Side-chain swaps in a minibinder for L-rhamnose mutarotase

The binder covers a mostly helical surface of L-rhamnose mutarotase from Bacteroidota, where many acidic side chains lie among aromatic and small nonpolar ones. It is a 78-residue minibinder that meets this surface with helix 1, the loop after it, and helix 4.

Target sequence: MKRYCQTLDLYDDKELIEAYVAEHAHVWEEVKAGIREVGIVDMQIYIYGNHLFMIMDTTDEFDMERDYARLATLPRQAEWEEHMSKYQKVLPGQSSQEKWKLMERIFKL

Starting binder sequence: SERLRRLEWVWESTKRFMPGLDPRHVRKMDEAMAIVRRPPGSPEGRARARARLEELERGLPASLAALVRMARRRLEEQ

A model of the two together, with the target as the first chain:
């Protein structure tokens, strides 16, 4: 099992942040299915202010570059990413891999 | 303003990608957007607009209600 920690900022607007959080109570089933199909075993998103932190646990065979590219081709994934981009500090058309910044681990016990 | 432009963009994206939206919710959101796009000039008109936005908010699911709160805040900032 591999773990990736990634970050992404939302526009710093209270009501937009609230709407973003509320949409995540009902993530599209096609989006969740595609995430599982490419070998993501678990995904948790945390928020502090306008800063998102994602913990992504994957199979050992998961390859971020290959499998994020494959994910982007699955049903409704590109639509979800476009819809989410309205909340996020991202450039138009950016993929999940381009939006979410992989974080460097600076300490492990 | 940038906040109004972003609010409009989020609502248009929701309509585009969520085709199963309840038509009653769409009408409420479109009314909220119209109010903030052309706010009343008088204090009495603004008070009525604020009250209407509060009423519209109560009839919507959480994500859309948040957008109406954003609309109401925009109105109050004028």
């Amino acid at each position: 099992m591999k773990r990736y920690c990634q970050t992404l900022d939302l526009y710093d607007d209270k009501e937009l942040i609230e709407a973003y959080v509320a949409e995540h109570a009902h993530v599209w089933e096609e989006v969740k299915a595609g995430i599982r199909e490419v070998g993501i075993v678990d995904m948790q998103i945390y928020i502090y202010g306008n800063h998102l932190f994602m913990i992504m646990d994957t199979t050992d065979e998961f390859d971020m570059e290959r499998d994020y590219a494959r994910l982007a081709t699955l049903p409704r994934q590109a639509e979800w990413e476009e819809h989410m981009s309205k909340y996020q500090k991202v450039l138009p058309g950016q993929s999940s891999q381009e939006k979410w910044k992989l974080m460097e681990r600076i300490f492990k016990l | 303003s940038e906040r109004l432009r972003r609010l409009e963009w989020v609502w248009e994206s929701t309509k585009r990608f969520m085709p199963g939206l309840d038509p009653r919710h769409v009408r409420k959101m479109d009314e909220a957007m119209a109010i903030v796009r052309r706010p009343p000039g008088s204090p009495e008109g603004r008070a009525r607009a604020r009250a209407r936005l509060e009423e519209l908010e109560r009839g919507l699911p959480a994500s859309l209600a948040a957008l109406v709160r954003m609309a109401r805040r925009r109105l109050e900032e004028q």

All structures and binding outcomes here are computer predictions, not measurements. Each variant makes one swap in the best design so far and is compared with it.

1. Problem: What does R6Q, in the binder's first helix, do to the starting design? Solution: Predicted binding is far weaker. Arg6 hydrogen-bonds to target Tyr11 and lies against target Tyr11, Leu16 and Lys86. With glutamine no reliable complex emerges, perhaps because the shorter, neutral side chain cannot span that patch.

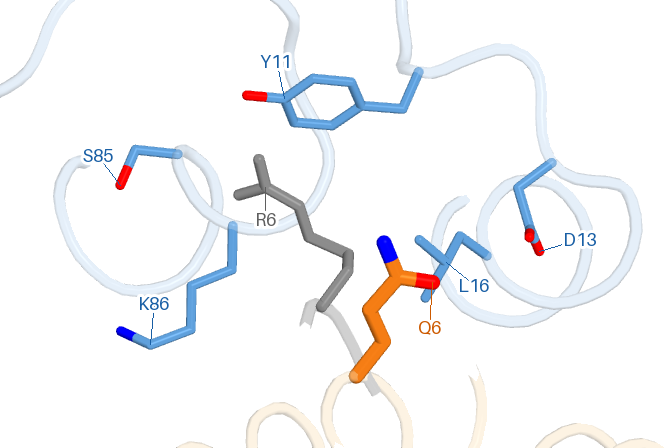
R6Q, with the old side chain in gray, the new one in orange, and target residues including Tyr11, Leu16 and Lys86 in blue. These views use one predicted model apiece and draw its polar contacts as dashes; some don't hold up in repeat predictions, and the text doesn't count them.

2. Problem: How does S63K, in helix 4, fare? Solution: Predicted affinity decreases sharply. Ser63 only grazes target Ala19, Ala22 and Glu23, and the lysine variant cannot be placed with confidence. There may be too little room for a long side chain, despite the nearby acid.

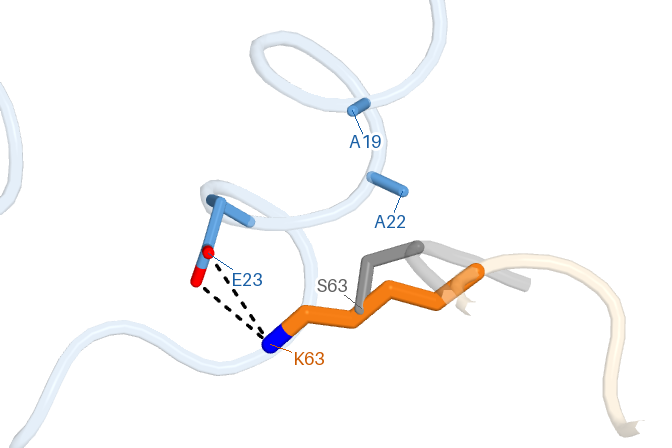
S63K beside target Ala19, Ala22 and Glu23.

3. Problem: What follows from M18L, in the loop after helix 1? Solution: This variant is expected to be a much weaker binder. Met18 rests on target Trp28, whereas leucine leaves the binding arrangement uncertain. Its branched shape may fit poorly where flexible methionine can adapt.

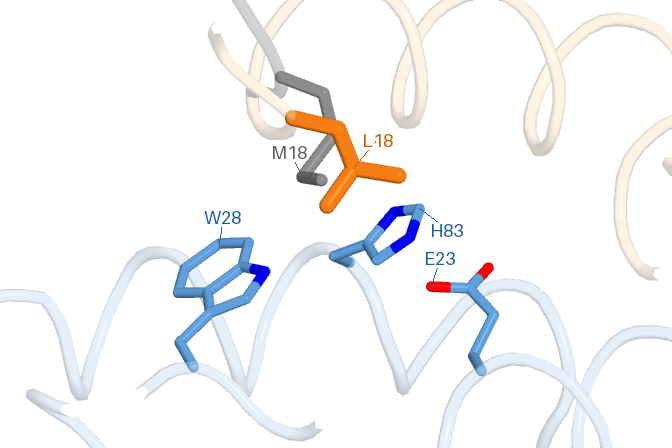
M18L with target Glu23, Trp28 and His83.

4. Problem: What about M18Y at the same position? Solution: Predicted binding is far stronger. Tyr18 keeps the packing on target Trp28, adds packing on target His83, and hydrogen-bonds to target Glu23 and Trp28. A ring with a polar tip seems to suit this mixed site. Elsewhere, binder Glu2 meets target Tyr11, while hydrogen bonds from Arg6 to target Tyr11 and from the Phe17 backbone to target Arg76 disappear. M18Y is carried forward.

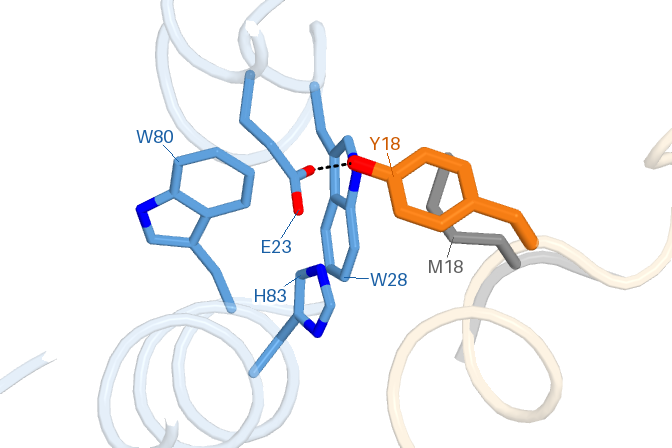
M18Y among target Glu23, Trp28, Trp80 and His83.

5. Problem: How does the design respond to F17P, at the end of helix 1? Solution: Predicted affinity decreases greatly. Phe17 sits against target Trp28, Glu79, Glu82 and His83, and proline yields no dependable pose. Losing the broad ring, distorting the helix, or both could be responsible.

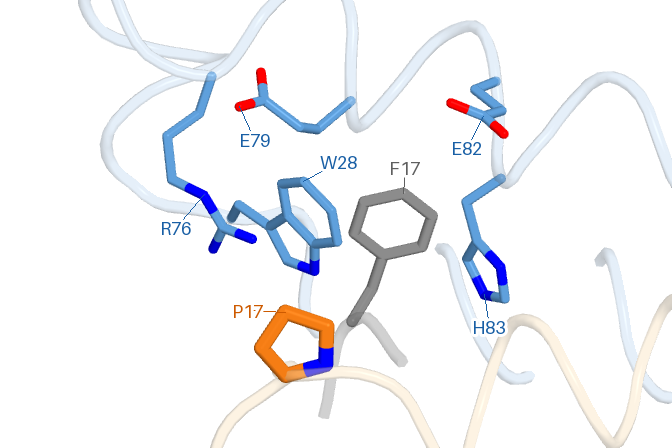
F17P laid onto the earlier design's pose, near target Trp28, Glu79, Glu82 and His83.

6. Problem: What happens with R6K, which exchanges one positive side chain for another? Solution: Predicted binding is weaker. In this design Arg6 contacts target Tyr11 and Leu16 and hydrogen-bonds to the backbone of target Lys86. Lysine keeps only the Tyr11 contact, suggesting that arginine's reach and flat guanidinium group matter beyond charge.

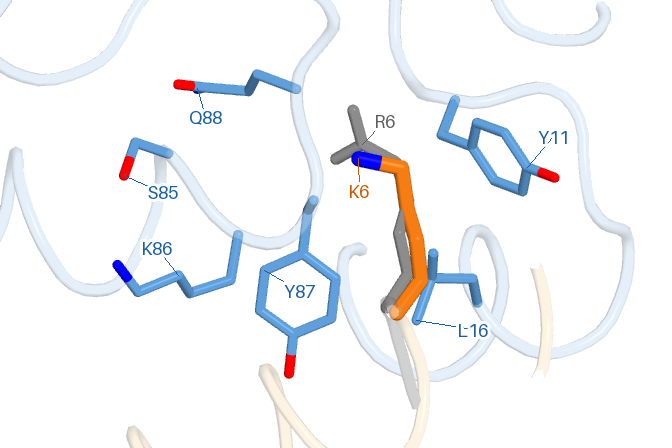
R6K with target residues including Tyr11, Leu16 and Lys86.

7. Problem: What is the effect of Y18A in the loop? Solution: A weaker binder is expected. Alanine only brushes target Trp28, giving up tyrosine's hydrogen bonds and ring packing, and binder Phe17 leaves target His83. The loss may be cushioned as binder Pro19 settles on target Trp28 and the Phe17 backbone bonds to target Arg76 again.

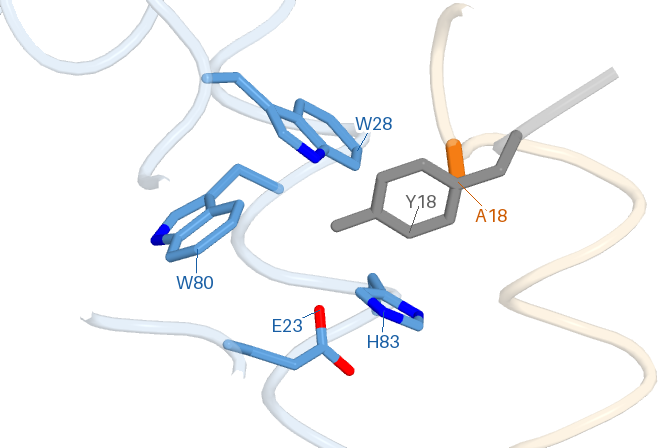
Y18A facing target Glu23, Trp28, Trp80 and His83.

8. Problem: How does L67A, in helix 4, compare? Solution: Predicted binding is much weaker. Leu67 leans on target Ala19, and with alanine no convincing complex is modelled. Leucine probably fills space between the helices that a methyl group leaves empty.

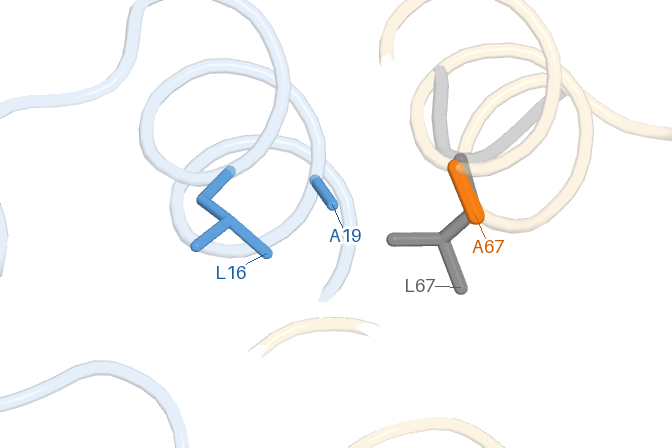
L67A overlaid on the earlier design's pose, with target Leu16 and Ala19.

9. Problem: What does W9D do in helix 1? Solution: Predicted affinity increases. Trp9 lies along target Lys86, which aspartate scarcely reaches. Binder Glu2 also loses its contact with target Tyr11, and Arg6 its hydrogen bond to the target Lys86 backbone. These contacts do not explain the gain, though a negative charge near the lysine may help. W9D joins M18Y in the best design so far.

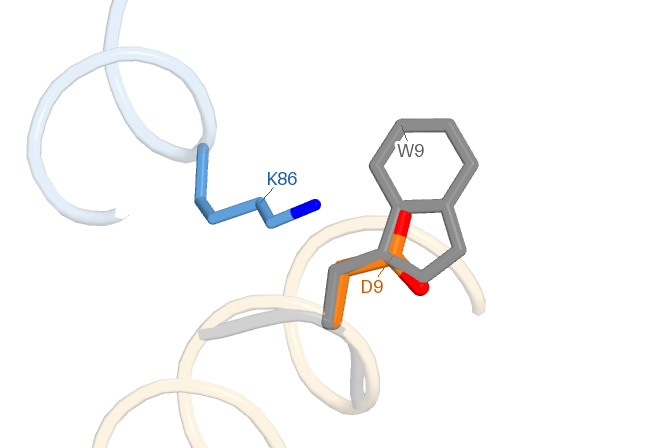
W9D next to target Lys86.

10. Problem: What comes of A66K, in helix 4? Solution: There is a large decrease in predicted affinity. Ala66 nestles against target Glu18 and Ala19. Lysine retains only the Glu18 contact, and binder Arg69 loses its salt bridge to that glutamate, so the added bulk probably disturbs a close fit.

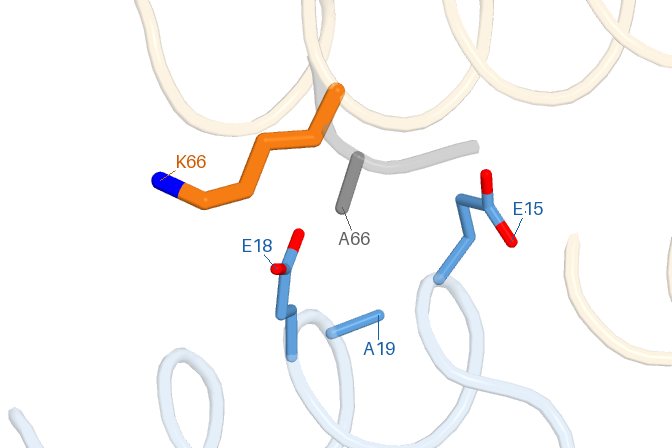
A66K beside target Glu15, Glu18 and Ala19.

11. Problem: How does R73M, further along helix 4, turn out? Solution: Predicted binding is weaker. Arg73 forms salt bridges with target Asp13 and Glu15, while neutral methionine merely skims Glu15. Binder Ala66 also loses its packing. New contacts, including a salt bridge from binder Arg6 to target Asp13, apparently fail to compensate.

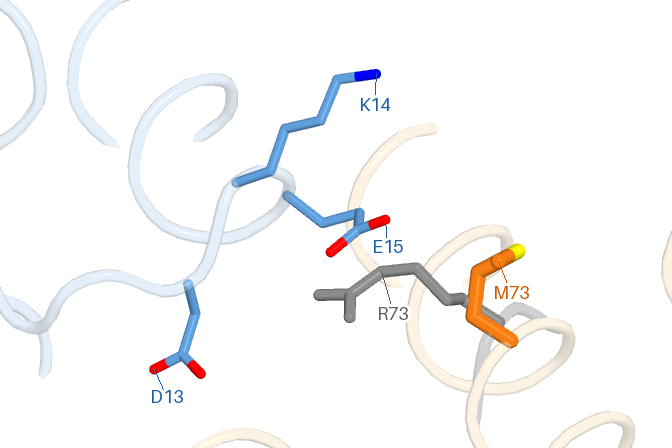
R73M with target Asp13, Lys14 and Glu15.

12. Problem: What does E76D, near the end of helix 4, bring? Solution: Predicted affinity is about the same. Neither side chain makes lasting contact with the target, and the charge is preserved, which likely explains the result. Glu76 stays.

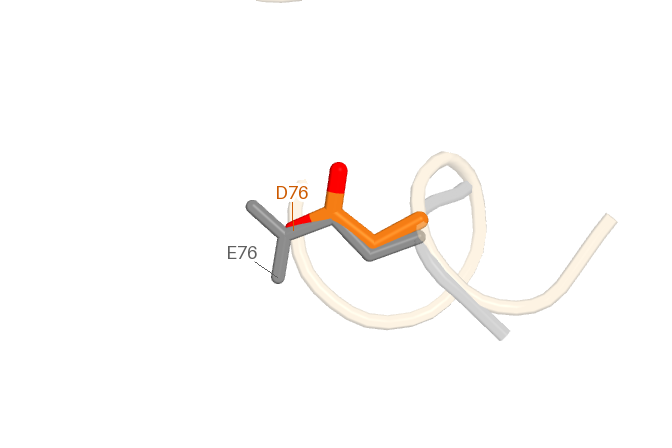
E76D, with no target residue close enough to be drawn.

13. Problem: How does V10A, in helix 1, affect the design? Solution: Predicted binding is essentially unchanged. Val10 touches target Lys86 and Tyr87, and alanine still reaches Tyr87, so this position's contact with the lysine seems dispensable. The swap is not kept.

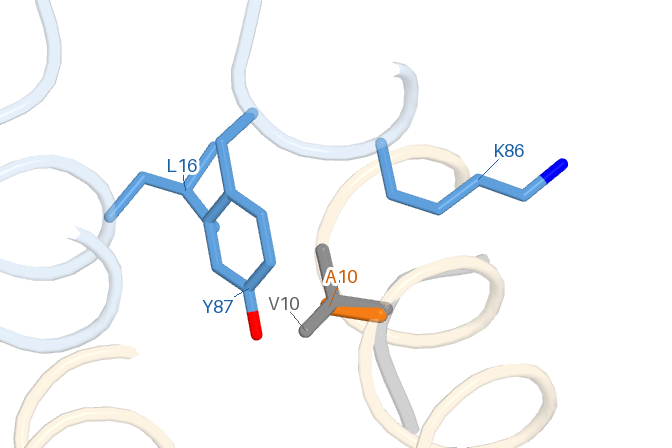
V10A near target Leu16, Lys86 and Tyr87.

14. Problem: What happens when R6Y places an aromatic ring in helix 1? Solution: The variant is expected to be a far weaker binder. Arg6 lies across target Tyr11 and Leu16, but tyrosine gives no trustworthy docked structure. Together with the glutamine and lysine variants, this points to a need for arginine's combination of length, shape and charge.

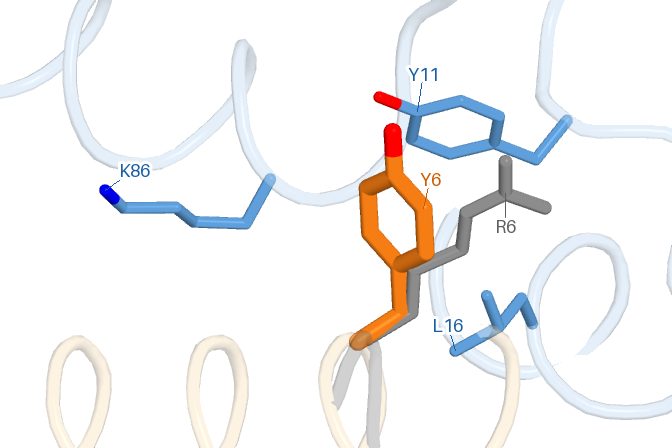
R6Y superimposed on the earlier design's pose, with target Tyr11, Leu16 and Lys86.

15. Problem: What is the result of M70I, in helix 4? Solution: Predicted affinity decreases steeply. Met70 stretches over target Asp13, Glu15 and Leu16. Isoleucine loses the Asp13 contact, although binder Arg69 gains packing on target Glu15. A shorter side chain, branched near the backbone, may follow this surface less well.

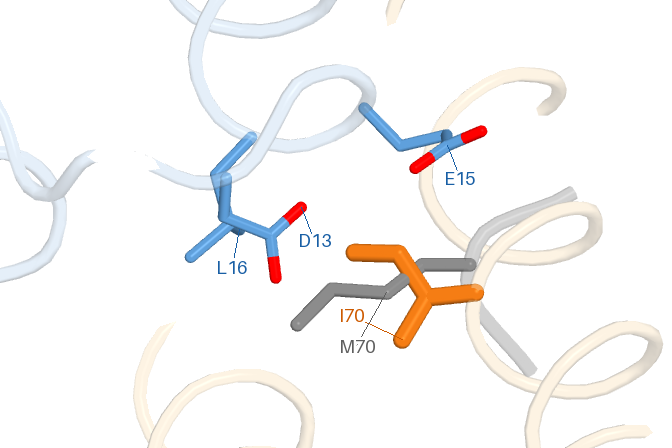
M70I against target Asp13, Glu15 and Leu16.

16. Problem: How does L67W fare in the same helix? Solution: Predicted binding is far weaker. Leu67 now only lightly touches target Leu16 and Ala19. Tryptophan presses on Ala19, but binder Ala66 loses contact with target Glu18 and Ala19, and Arg73 loses its salt bridge to target Asp13. The ring may wedge the helices apart, so with L67A in mind, a medium size appears to fit best.

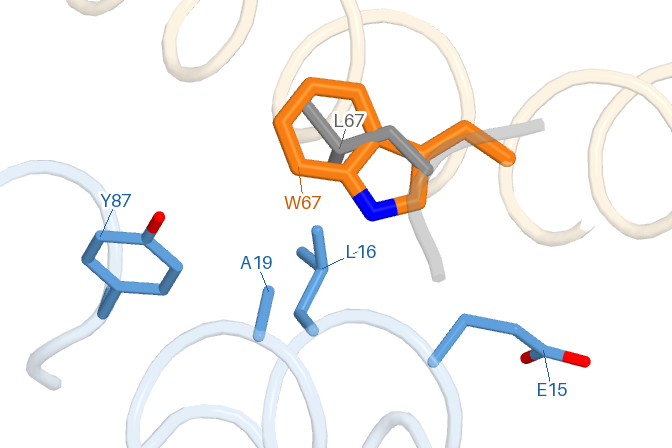
L67W among target Glu15, Leu16, Ala19 and Tyr87.

17. Problem: What follows from R3A, near the start of helix 1? Solution: Predicted affinity holds roughly steady. Alanine gives up the salt bridge from Arg3 to target Asp13 and makes no stable contact of its own. That bridge may be redundant, since binder Arg73 also pairs with Asp13. Arg3 is retained.

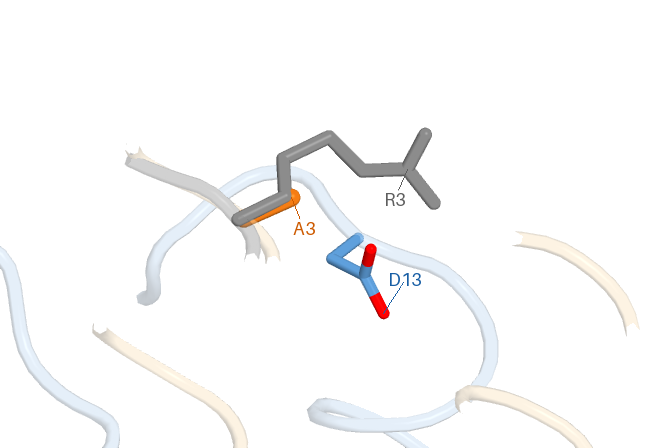
R3A beside target Asp13.

18. Problem: What does M70E do in helix 4? Solution: A much weaker binder is expected. Like methionine, glutamate contacts target Glu15 and Leu16, but it brings a negative charge close to target Asp13. Binder Arg73 also loses its packing on target Glu15. Repulsion plausibly outweighs a new salt bridge between binder Arg6 and target Asp13.

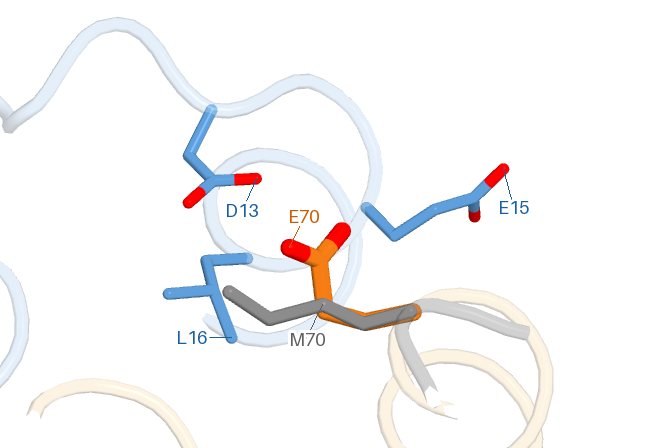
M70E with target Asp13, Glu15 and Leu16.

The best design overall carries W9D and M18Y, and its predicted binding is far stronger than that of the start, with a confidently modelled interface.

Final binder sequence: SERLRRLEDVWESTKRFYPGLDPRHVRKMDEAMAIVRRPPGSPEGRARARARLEELERGLPASLAALVRMARRRLEEQ

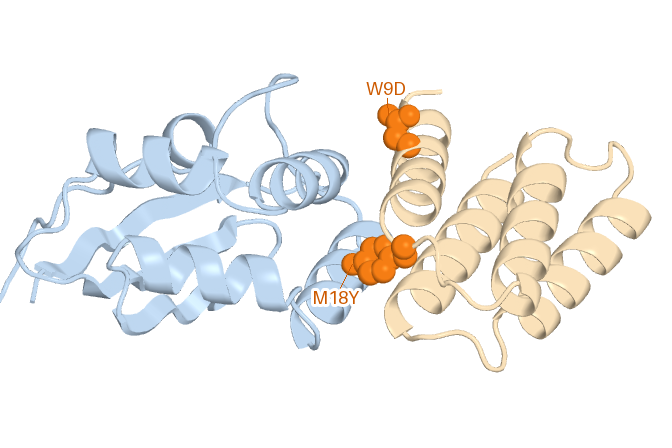
The whole final complex, with the target in pale blue, the binder in pale orange, and the side chains changed by W9D and M18Y as orange spheres.

For helix 1 and its loop, the predictions favor arginine at binder position 6, against target Tyr11 and Leu16, and aromatic rings around target Trp28 and His83: phenylalanine at 17 and tyrosine at 18, which also hydrogen-bonds to target Glu23. Aspartate is preferred to tryptophan at 9. Binder Ser13 and Arg16 make polar contacts with target His83 and Glu82, respectively, though no variant tests them.

Along helix 4, they favor small residues at 63 and 66 and leucine at 67 around target Ala19, methionine at 70, and arginine at 73 to pair with target Asp13 and Glu15. Binder positions 3, 10 and 76 tolerate the swaps tried. The changes to avoid for predicted affinity are replacing Arg6 or Arg73, proline at 17, leucine or alanine at 18, lysine at 63 or 66, a much smaller or larger residue at 67, and a branched or acidic side chain at 70.